This tutorial follows a nanobody of 125 residues against a TonB-dependent receptor from Rhodanobacteraceae, possibly one domain of it. Residues are numbered sequentially along each chain.

Target sequence: MSNVSGKTSNGFTYEADYQPASAGRINWTATFRHKGDYAGMRHGCVHGMLGIPAEAVDEAVKVDIESTWTDAA

Starting design: QVQLVESGGGVVQTGDSLMLSCTVSGHNFRNSLMGWFRQTPRKQREFVAAISKSKELMIYGNSVKGRFTVSRDNAKNMVYLRMNSLKPEDTAVYFCAVRLVLRAVSDSTEREWYWGQGTQVTVSS

Computed backbone of the complex, before any changes:
């Protein structure tokens, strides 16, 4: 149960929560905004997170979240 | 489909340096994390390093931090691992990896590491 936030390369801001699941999986949910206005929501699951150092997990998850939004563009 | 081809493995001495390369081809991986894992016969596959498309994020496993450097060339679709100060415990098969979408339905996405065949690195005492 961790919170992250950031900006995408195409100019959106987001806030997200993520929570570990079994076997190195992480479930996440993110809300995207453009200049404060709601733009959309995504959710997902990433596998293979065991072995990533604890101090880097936030930033690793953010890459997957941001990629999910920008890949749709 | 995505194809990953590792190269640069070999037999070296303790303290040597070695550079691994990976050529990546296919669709929908450019914005994803790319990286390296390694495996010995008696242990589970170990995370080694990862790098983002922007190259602003570089992540290293604790056992290699300070000795290994991950990099990428986005124009050539290549990922590299420079390994310095090699130790016998670095002996392993090294796998190039990319984070891919396994499933995407509506607003839901599932992602996993996809990796190649690997290249053997052996570090002699």

Every pose and every outcome below is computed from modelled structures, not measured at the bench, so read each effect on binding as a prediction.

In the starting model, CDR3 lies along the target strand R42 to H47. Binder residues D107, T109 and R111 pair with it backbone to backbone, and D107 also forms a salt bridge with target R42. R99 forms one with target D64, and R111 with target D71. W113 sits on G48, in the target loop that follows the strand. CDR1 and CDR2 face the target's helices: N31 bonds to S67 and D71, L33 packs against A60 and V63, L57 against E59, and I59 against A56 and A60. Framework F47 covers loop residues G51 to P53.

This design is the first template. A variant that scores above the template replaces it; otherwise the template stands.

## Variant 1: CDR2 and CDR3

The edits are I59F, D107R, S108N and W113F. The variant scores far below the template, and the model cannot place it with confidence. In the template, I59 fills a greasy spot by A56 and A60, D107 pairs with R42, S108 lies near H43, and W113 covers G48. One likely problem is charge: R107 would set a second positive side chain beside target R42.

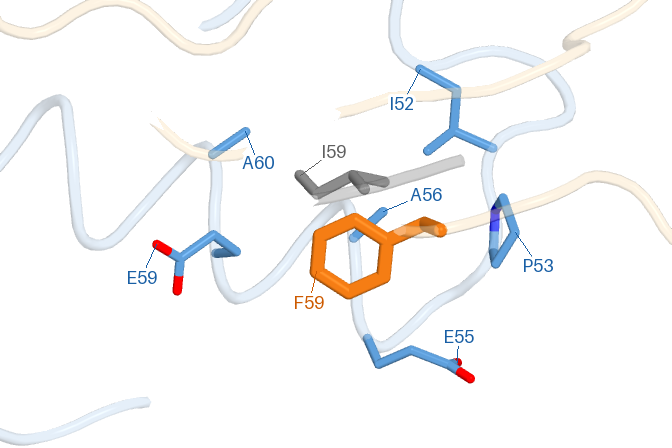
I59F in close-up, with the old side chain gray, the new one orange and target residues I52, P53, E55, A56, E59 and A60 blue. Here and below, any dashes link polar atoms that lie close in one sampled model; the text counts only contacts that most of the models share.

## Variant 2: four positions in CDR3

R99H, D107E, E112N and W113N come together. The modelled interaction gets far weaker, with no reliable pose. R99 had held D64 and the backbone of H47, E112 had rested on H47, and W113 had covered G48. D107E keeps its negative charge, so the loss may lie elsewhere; asparagine, for one, lacks tryptophan's broad aromatic surface.

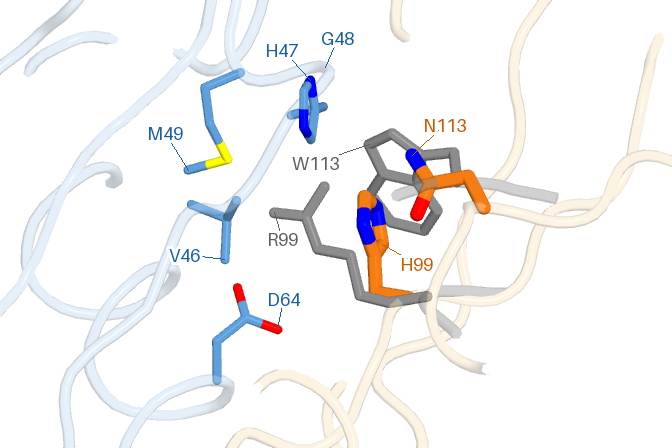
R99H and W113N laid onto the template's pose, with target residues V46, H47, G48, M49 and D64.

## Variant 3: CDR1 and CDR3

This variant carries L33A, R99G, T109V and E112L, and is predicted to be very harmful. V109 keeps its backbone bonds to H43 and C45 and adds packing on T68, while L112 still rests on H47. But A33 and G99 hold nothing steadily, and the pose shifts. Both are probably too small to replace leucine's contact with A60 and V63 or arginine's salt bridge with D64.

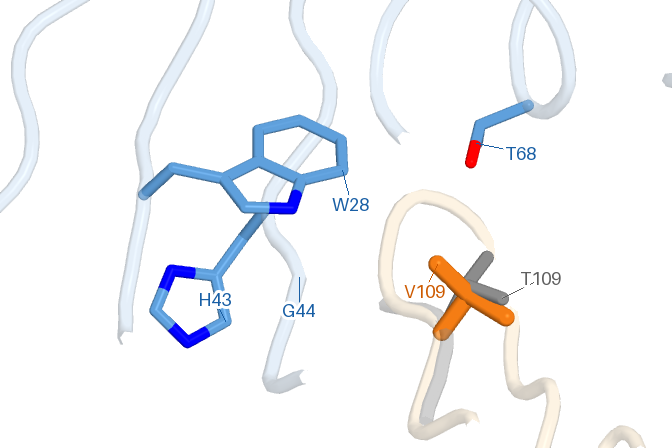
T109V in close-up, with target residues W28, H43, G44 and T68.

## Variant 4: all three CDRs

With L33T, L57I, I59S and R99Y, the variant scores far below the template and has no dependable pose. L33 and I59 both pack on target alanines, L57 lies on E59, and R99 pairs with D64. Threonine and serine are more polar than the side chains they replace, which probably suits those greasy helix patches poorly.

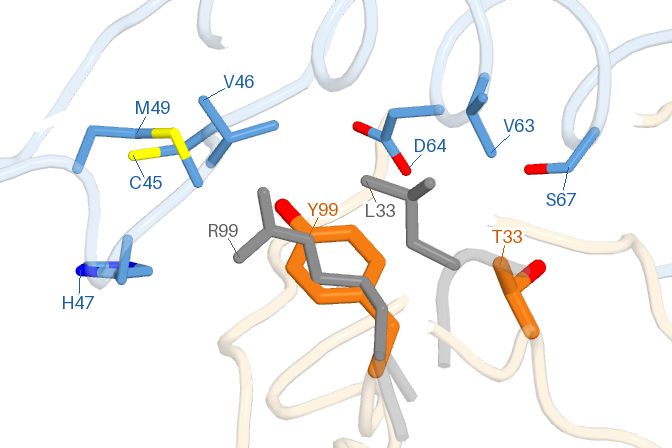
R99Y and L33T in close-up, with target residues C45, V46, H47, M49, V63, D64 and S67.

## Variant 5: one edit in CDR2, one in CDR3

L57F and R99P are made together, and the modelled interaction becomes far weaker, the pose uncertain. L57 packs on E59 in the template; R99 reaches both D64 and the backbone of H47. Proline carries no charge, so it cannot answer D64, though the phenylalanine may share the blame.

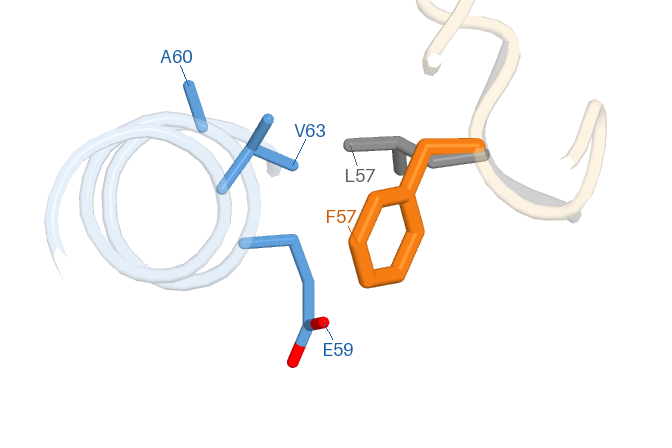
L57F laid onto the template's pose, with target residues E59, A60 and V63.

## Variant 6: acids in CDR2, histidine in CDR3

S52D, L57D, I59L and R99H go in together. The set is predicted to be harmless, scoring about level with the template, which stays. D52 and D57 both bring negative charge close to target E59, which should be unfavourable. Yet L59 still packs on the helix, at E55, A56 and E59, and H99 keeps its bond to the backbone of H47 while packing on V46. R111 trades its salt bridge with D71 for a bond to S67. Perhaps these changes offset one another.

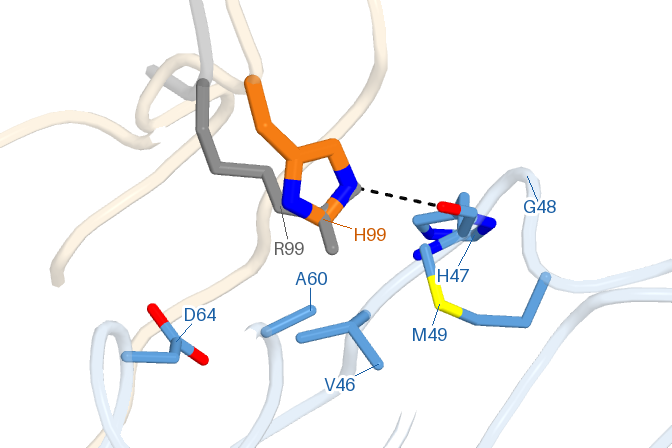
R99H in close-up, with target residues V46, H47, G48, M49, A60 and D64.

## Variant 7: CDR2 and the tip of CDR3

The edits L57I and R111S leave the predicted score about where it was, so the template does not change. I57 keeps E59 and adds V63. S111 gives up a great deal: the salt bridge with D71, the bond to T68, and the packing on V46 and D64, leaving one backbone bond to H47. The pose shifts, and F47 moves from P53 to M49. The contacts do not clearly explain why so large a loss costs so little.

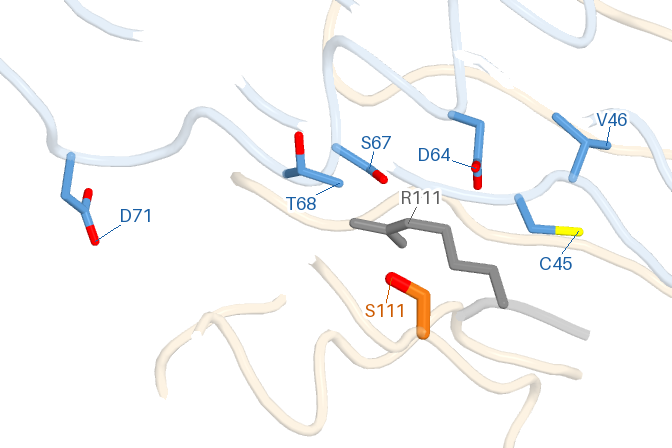
R111S in close-up, with target residues C45, V46, D64, S67, T68 and D71.

## Variant 8: a charge moves to CDR1

L33R and R99N are combined, and the prediction is strongly harmful, with no trustworthy pose. L33 had packed on A60 and V63, and R99 had paired with D64. A charged arginine is a poor match for that greasy helix patch, while asparagine has no charge to offer D64; either could matter.

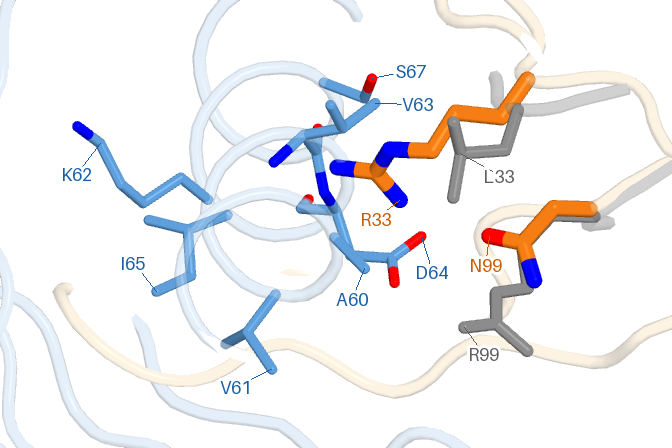
L33R and R99N laid onto the template's pose, with target residues A60, V61, K62, V63, D64, I65 and S67.

## Variant 9: two CDR3 positions

R111S returns, now with W113P. The variant scores far below the template, and its pose cannot be trusted. Serine at 111 was harmless alongside L57I, which casts some suspicion on W113P. Proline offers neither the aromatic surface that covers G48 nor a side chain that can bond to its backbone.

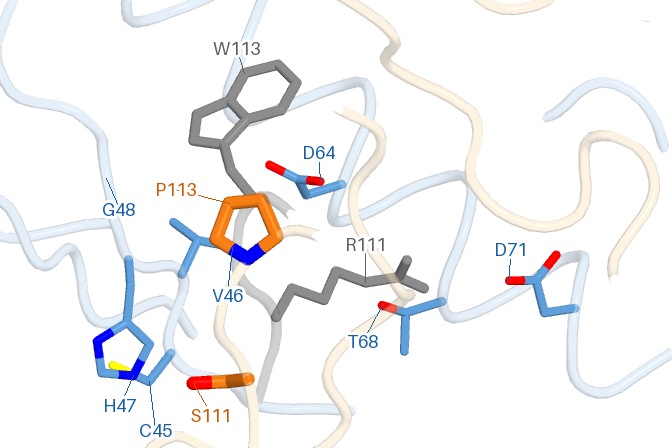
R111S and W113P laid onto the template's pose, with target residues C45, V46, H47, G48, D64, T68 and D71.

## Variant 10: a lysine at the tip of CDR3

R30S, L57V, S108N and R111K are made together. The variant scores above the template and becomes the new one. K111 forms a salt bridge with D64 where R111 had reached D71, bonds to S67 and T68, and keeps a backbone bond to H47. V57 leaves E59 for V63, a match of greasy side chains that may help. S30 touches nothing steadily, and N108 stays on the fringe near H43 and G44. The pose also shifts, so no single edit can claim the gain.

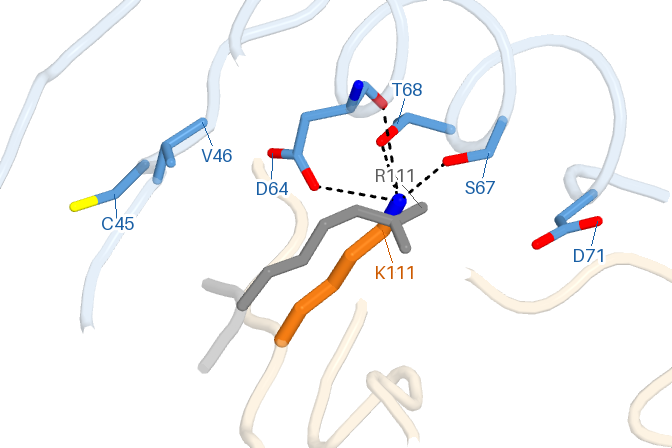
R111K in close-up, with target residues C45, V46, D64, S67, T68 and D71.

## Variant 11: CDR1 and the strand-pairing stretch

On the new template come N31T, L33G, D107T and T109P. The modelled interaction is far weaker and the pose unreliable. N31 had bonded to D71 and L33 had packed on V63; D107 had packed on M41, and both it and T109 had paired with the backbone of H43. Proline often disrupts such backbone pairing, so T109P is a plausible culprit, though not an isolated one.

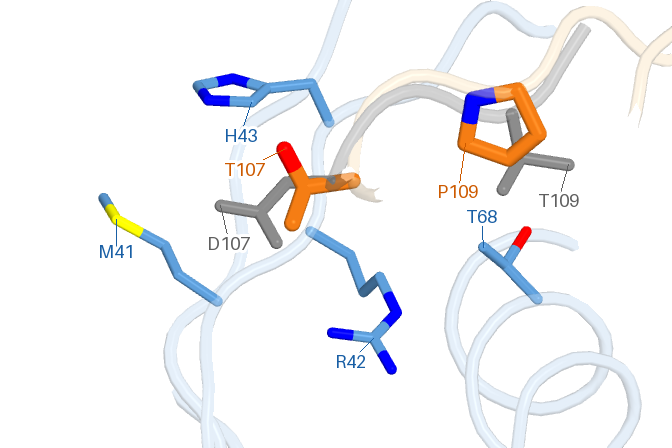
T109P and D107T in close-up, with target residues M41, R42, H43 and T68.

## Variant 12: an acid in CDR1, a glycine in CDR2

N31D and V57G together are predicted to be very harmful. D31 finds new partners in S9 and T70 and packs on S67, but loses N31's bond to D71, as expected when one acid meets another. G57 has no side chain to cover V63. Nearby, framework N62 also loses its bonds to G51.

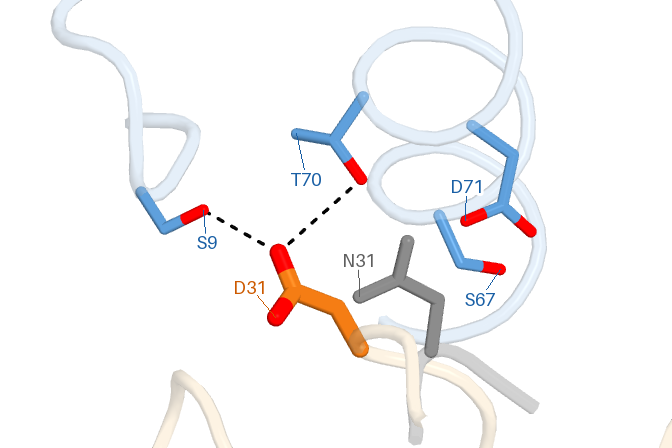
N31D in close-up, with target residues S9, S67, T70 and D71.

## Variant 13: two threonines

The edits are M34T in CDR1 and D107T in CDR3. The pair is predicted to be helpful, and this variant becomes the template. Residue 34 touches no target residue steadily before or after. T107 keeps D107's packing on M41 and its backbone pairing with H43, but drops a charge that no longer had a salt bridge; that may suit greasy M41 better. N31 also gains contacts with S67, T70 and D71. Which edit matters more is unresolved.

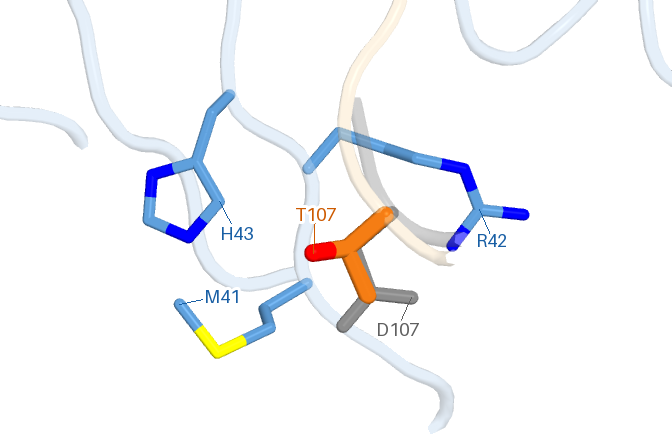
D107T in close-up, with target residues M41, R42 and H43.

## Variant 14: two CDR3 anchors shortened

K111T and W113A are introduced together, and the variant scores far below the template. K111 had held D64, S67 and T68; T111 holds nothing steadily. W113 had packed on H47 and M49 and bonded to the backbone of H47, whereas A113 only grazes L50. Both replacements are probably too short to keep those contacts, and the pose shifts.

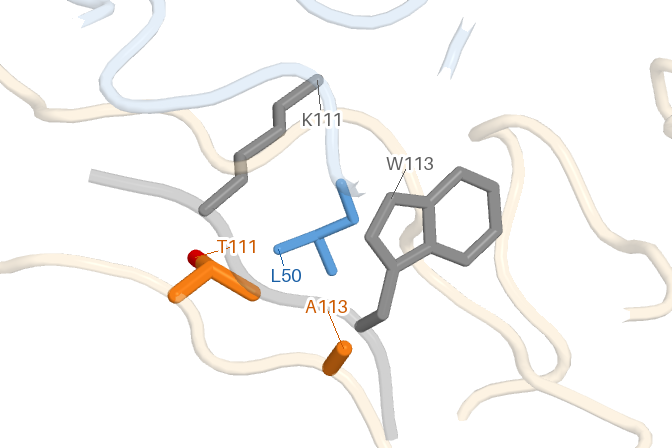
K111T and W113A in the new pose, with the template laid onto it and target residue L50.

## Variant 15: CDR1 and three CDR3 positions

N31T, N108S, K111S and E112L make up this variant, which scores plainly below the template. S111 pairs with the backbone of C45 and H47 and still bonds to D64, but being uncharged it loses the salt bridge. T31 gives up S67, T70 and D71. S108 gains packing on H43, and L112 stays at the edge of H47, as E112 did. These modest gains do not appear to cover the losses.

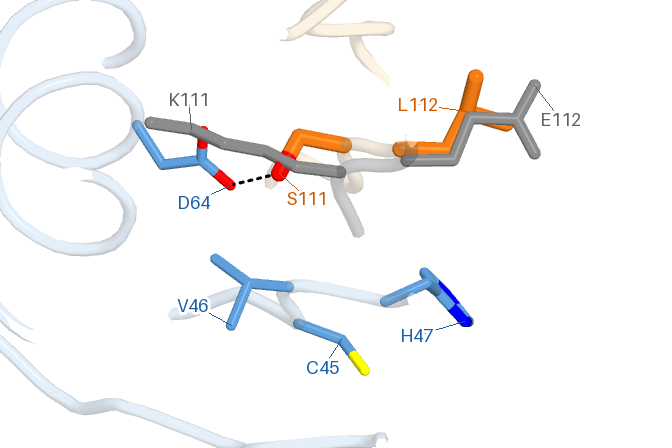
K111S and E112L in the new pose, with the template laid onto it and target residues C45, V46, H47 and D64.

## Variant 16: larger and greasier side chains

N31L, S52F, R99F and K111R are tried as a set, and the modelled interaction gets far weaker. R111 keeps the salt bridge with D64, and F52 packs on E59 and V63. F99 swaps its polar bonds to C45, H47 and D64 for packing on V46, M49 and A60. L31 holds nothing steadily; its greasy side chain cannot replace asparagine's bonds to T70 and D71.

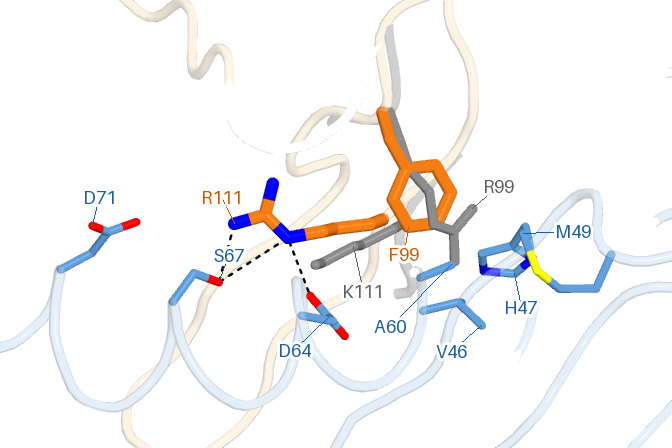
K111R and R99F in the new pose, with the template laid onto it and target residues V46, H47, M49, A60, D64, S67 and D71.

## Variant 17: CDR1 and CDR2

L33P and I59V are predicted to be very harmful together. V59 keeps M49, I52 and A60 and even adds E59, so its contacts show no obvious fault. P33 stays on V63 but trades M49 for S67, while neighbours S30 and N31 lose bonds to D71 and T70. Proline's rigidity may disturb this loop.

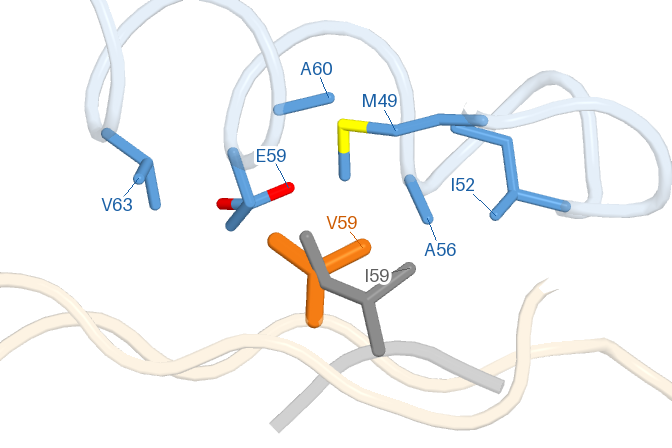
I59V in close-up, with target residues M49, I52, A56, E59, A60 and V63.

## Variant 18: two polar contacts

S30E and R99A are paired, and the variant scores far below the template in a different pose. S30 had bonded to D71, and R99 had held D64, H47 and the backbone of C45. Neither replacement makes steady contact. Glutamate would be repelled by D71, and alanine has no charge for D64.

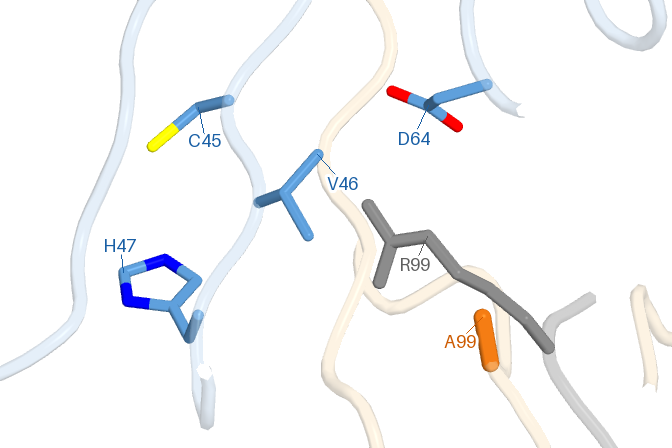
R99A in close-up, with target residues C45, V46, H47 and D64.

## Variant 19: three basic side chains and a glycine

S30H, S52R, T107K and N108G come together, and the prediction is again strongly harmful. R52 does gain a salt bridge with D71 and a bond to T70. In exchange, H30 makes no steady contact, N31 loses S67, T70 and its backbone bond to D71, and K107 no longer packs on M41. The new charge pair apparently does not repay those losses.

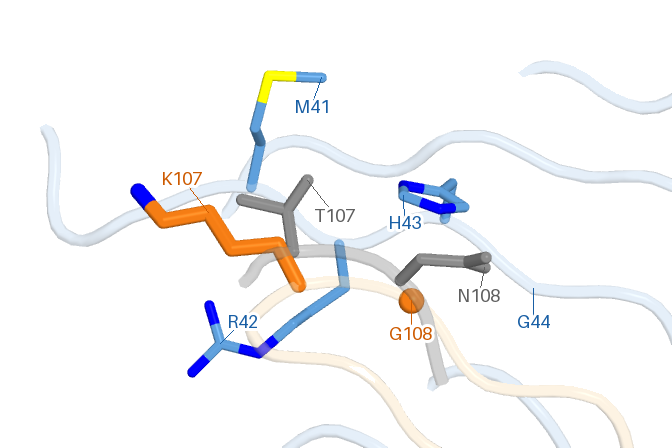
T107K and N108G in close-up, with target residues M41, R42, H43 and G44.

## The best design and what this target wants

The best design is the template set by M34T and D107T. It differs from the start by R30S, M34T, L57V, D107T, S108N and R111K, and is predicted to bind far better.

Final design: QVQLVESGGGVVQTGDSLMLSCTVSGHNFSNSLTGWFRQTPRKQREFVAAISKSKEVMIYGNSVKGRFTVSRDNAKNMVYLRMNSLKPEDTAVYFCAVRLVLRAVSTNTEKEWYWGQGTQVTVSS

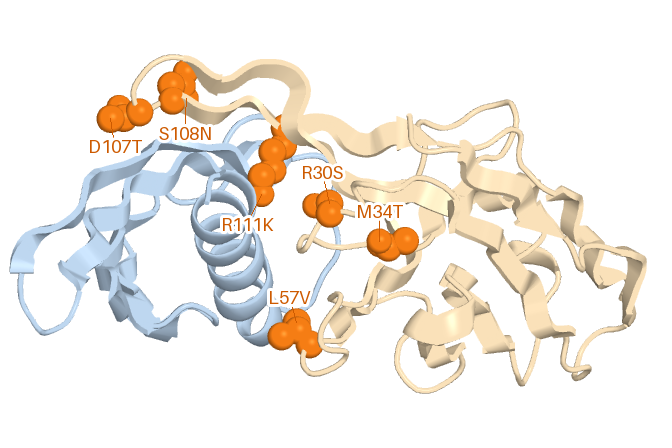
The whole final complex, target pale blue and binder pale orange, with the side chains that differ from the start shown as orange spheres.

The predictions favor a binder that pairs with the target strand through its CDR3 backbone and anchors its side chains on either side. Because edits always came in groups, these lessons are leanings, not proofs.

At 111, a long, positive side chain suits D64, S67 and T68. Lysine is in the best design; serine was harmless once but sat in weaker variants twice. At 99, arginine serves D64 and H47 well. Histidine was tolerated once, while every other replacement fell in a variant scoring far lower. At 113, keep the large aromatic tryptophan over the loop at H47 to M49: phenylalanine, asparagine, proline and alanine all appeared in poor company.

Facing the helix, 33 and 59 want greasy side chains. No replacement for L33 came through, whereas leucine at 59 was harmless. At 57, valine against V63 is favored, and glycine or phenylalanine looks risky. At 31, asparagine fits S67, T70 and D71 better than anything tried.

At 107, a small, uncharged threonine appears in the best design, though it also sat in one failed set. At 109, threonine is the safe choice, since both valine and proline came in failing groups.

Above all, avoid acids beside D71, prolines in the contact loops, and short side chains where a long one holds a charge or covers a greasy patch.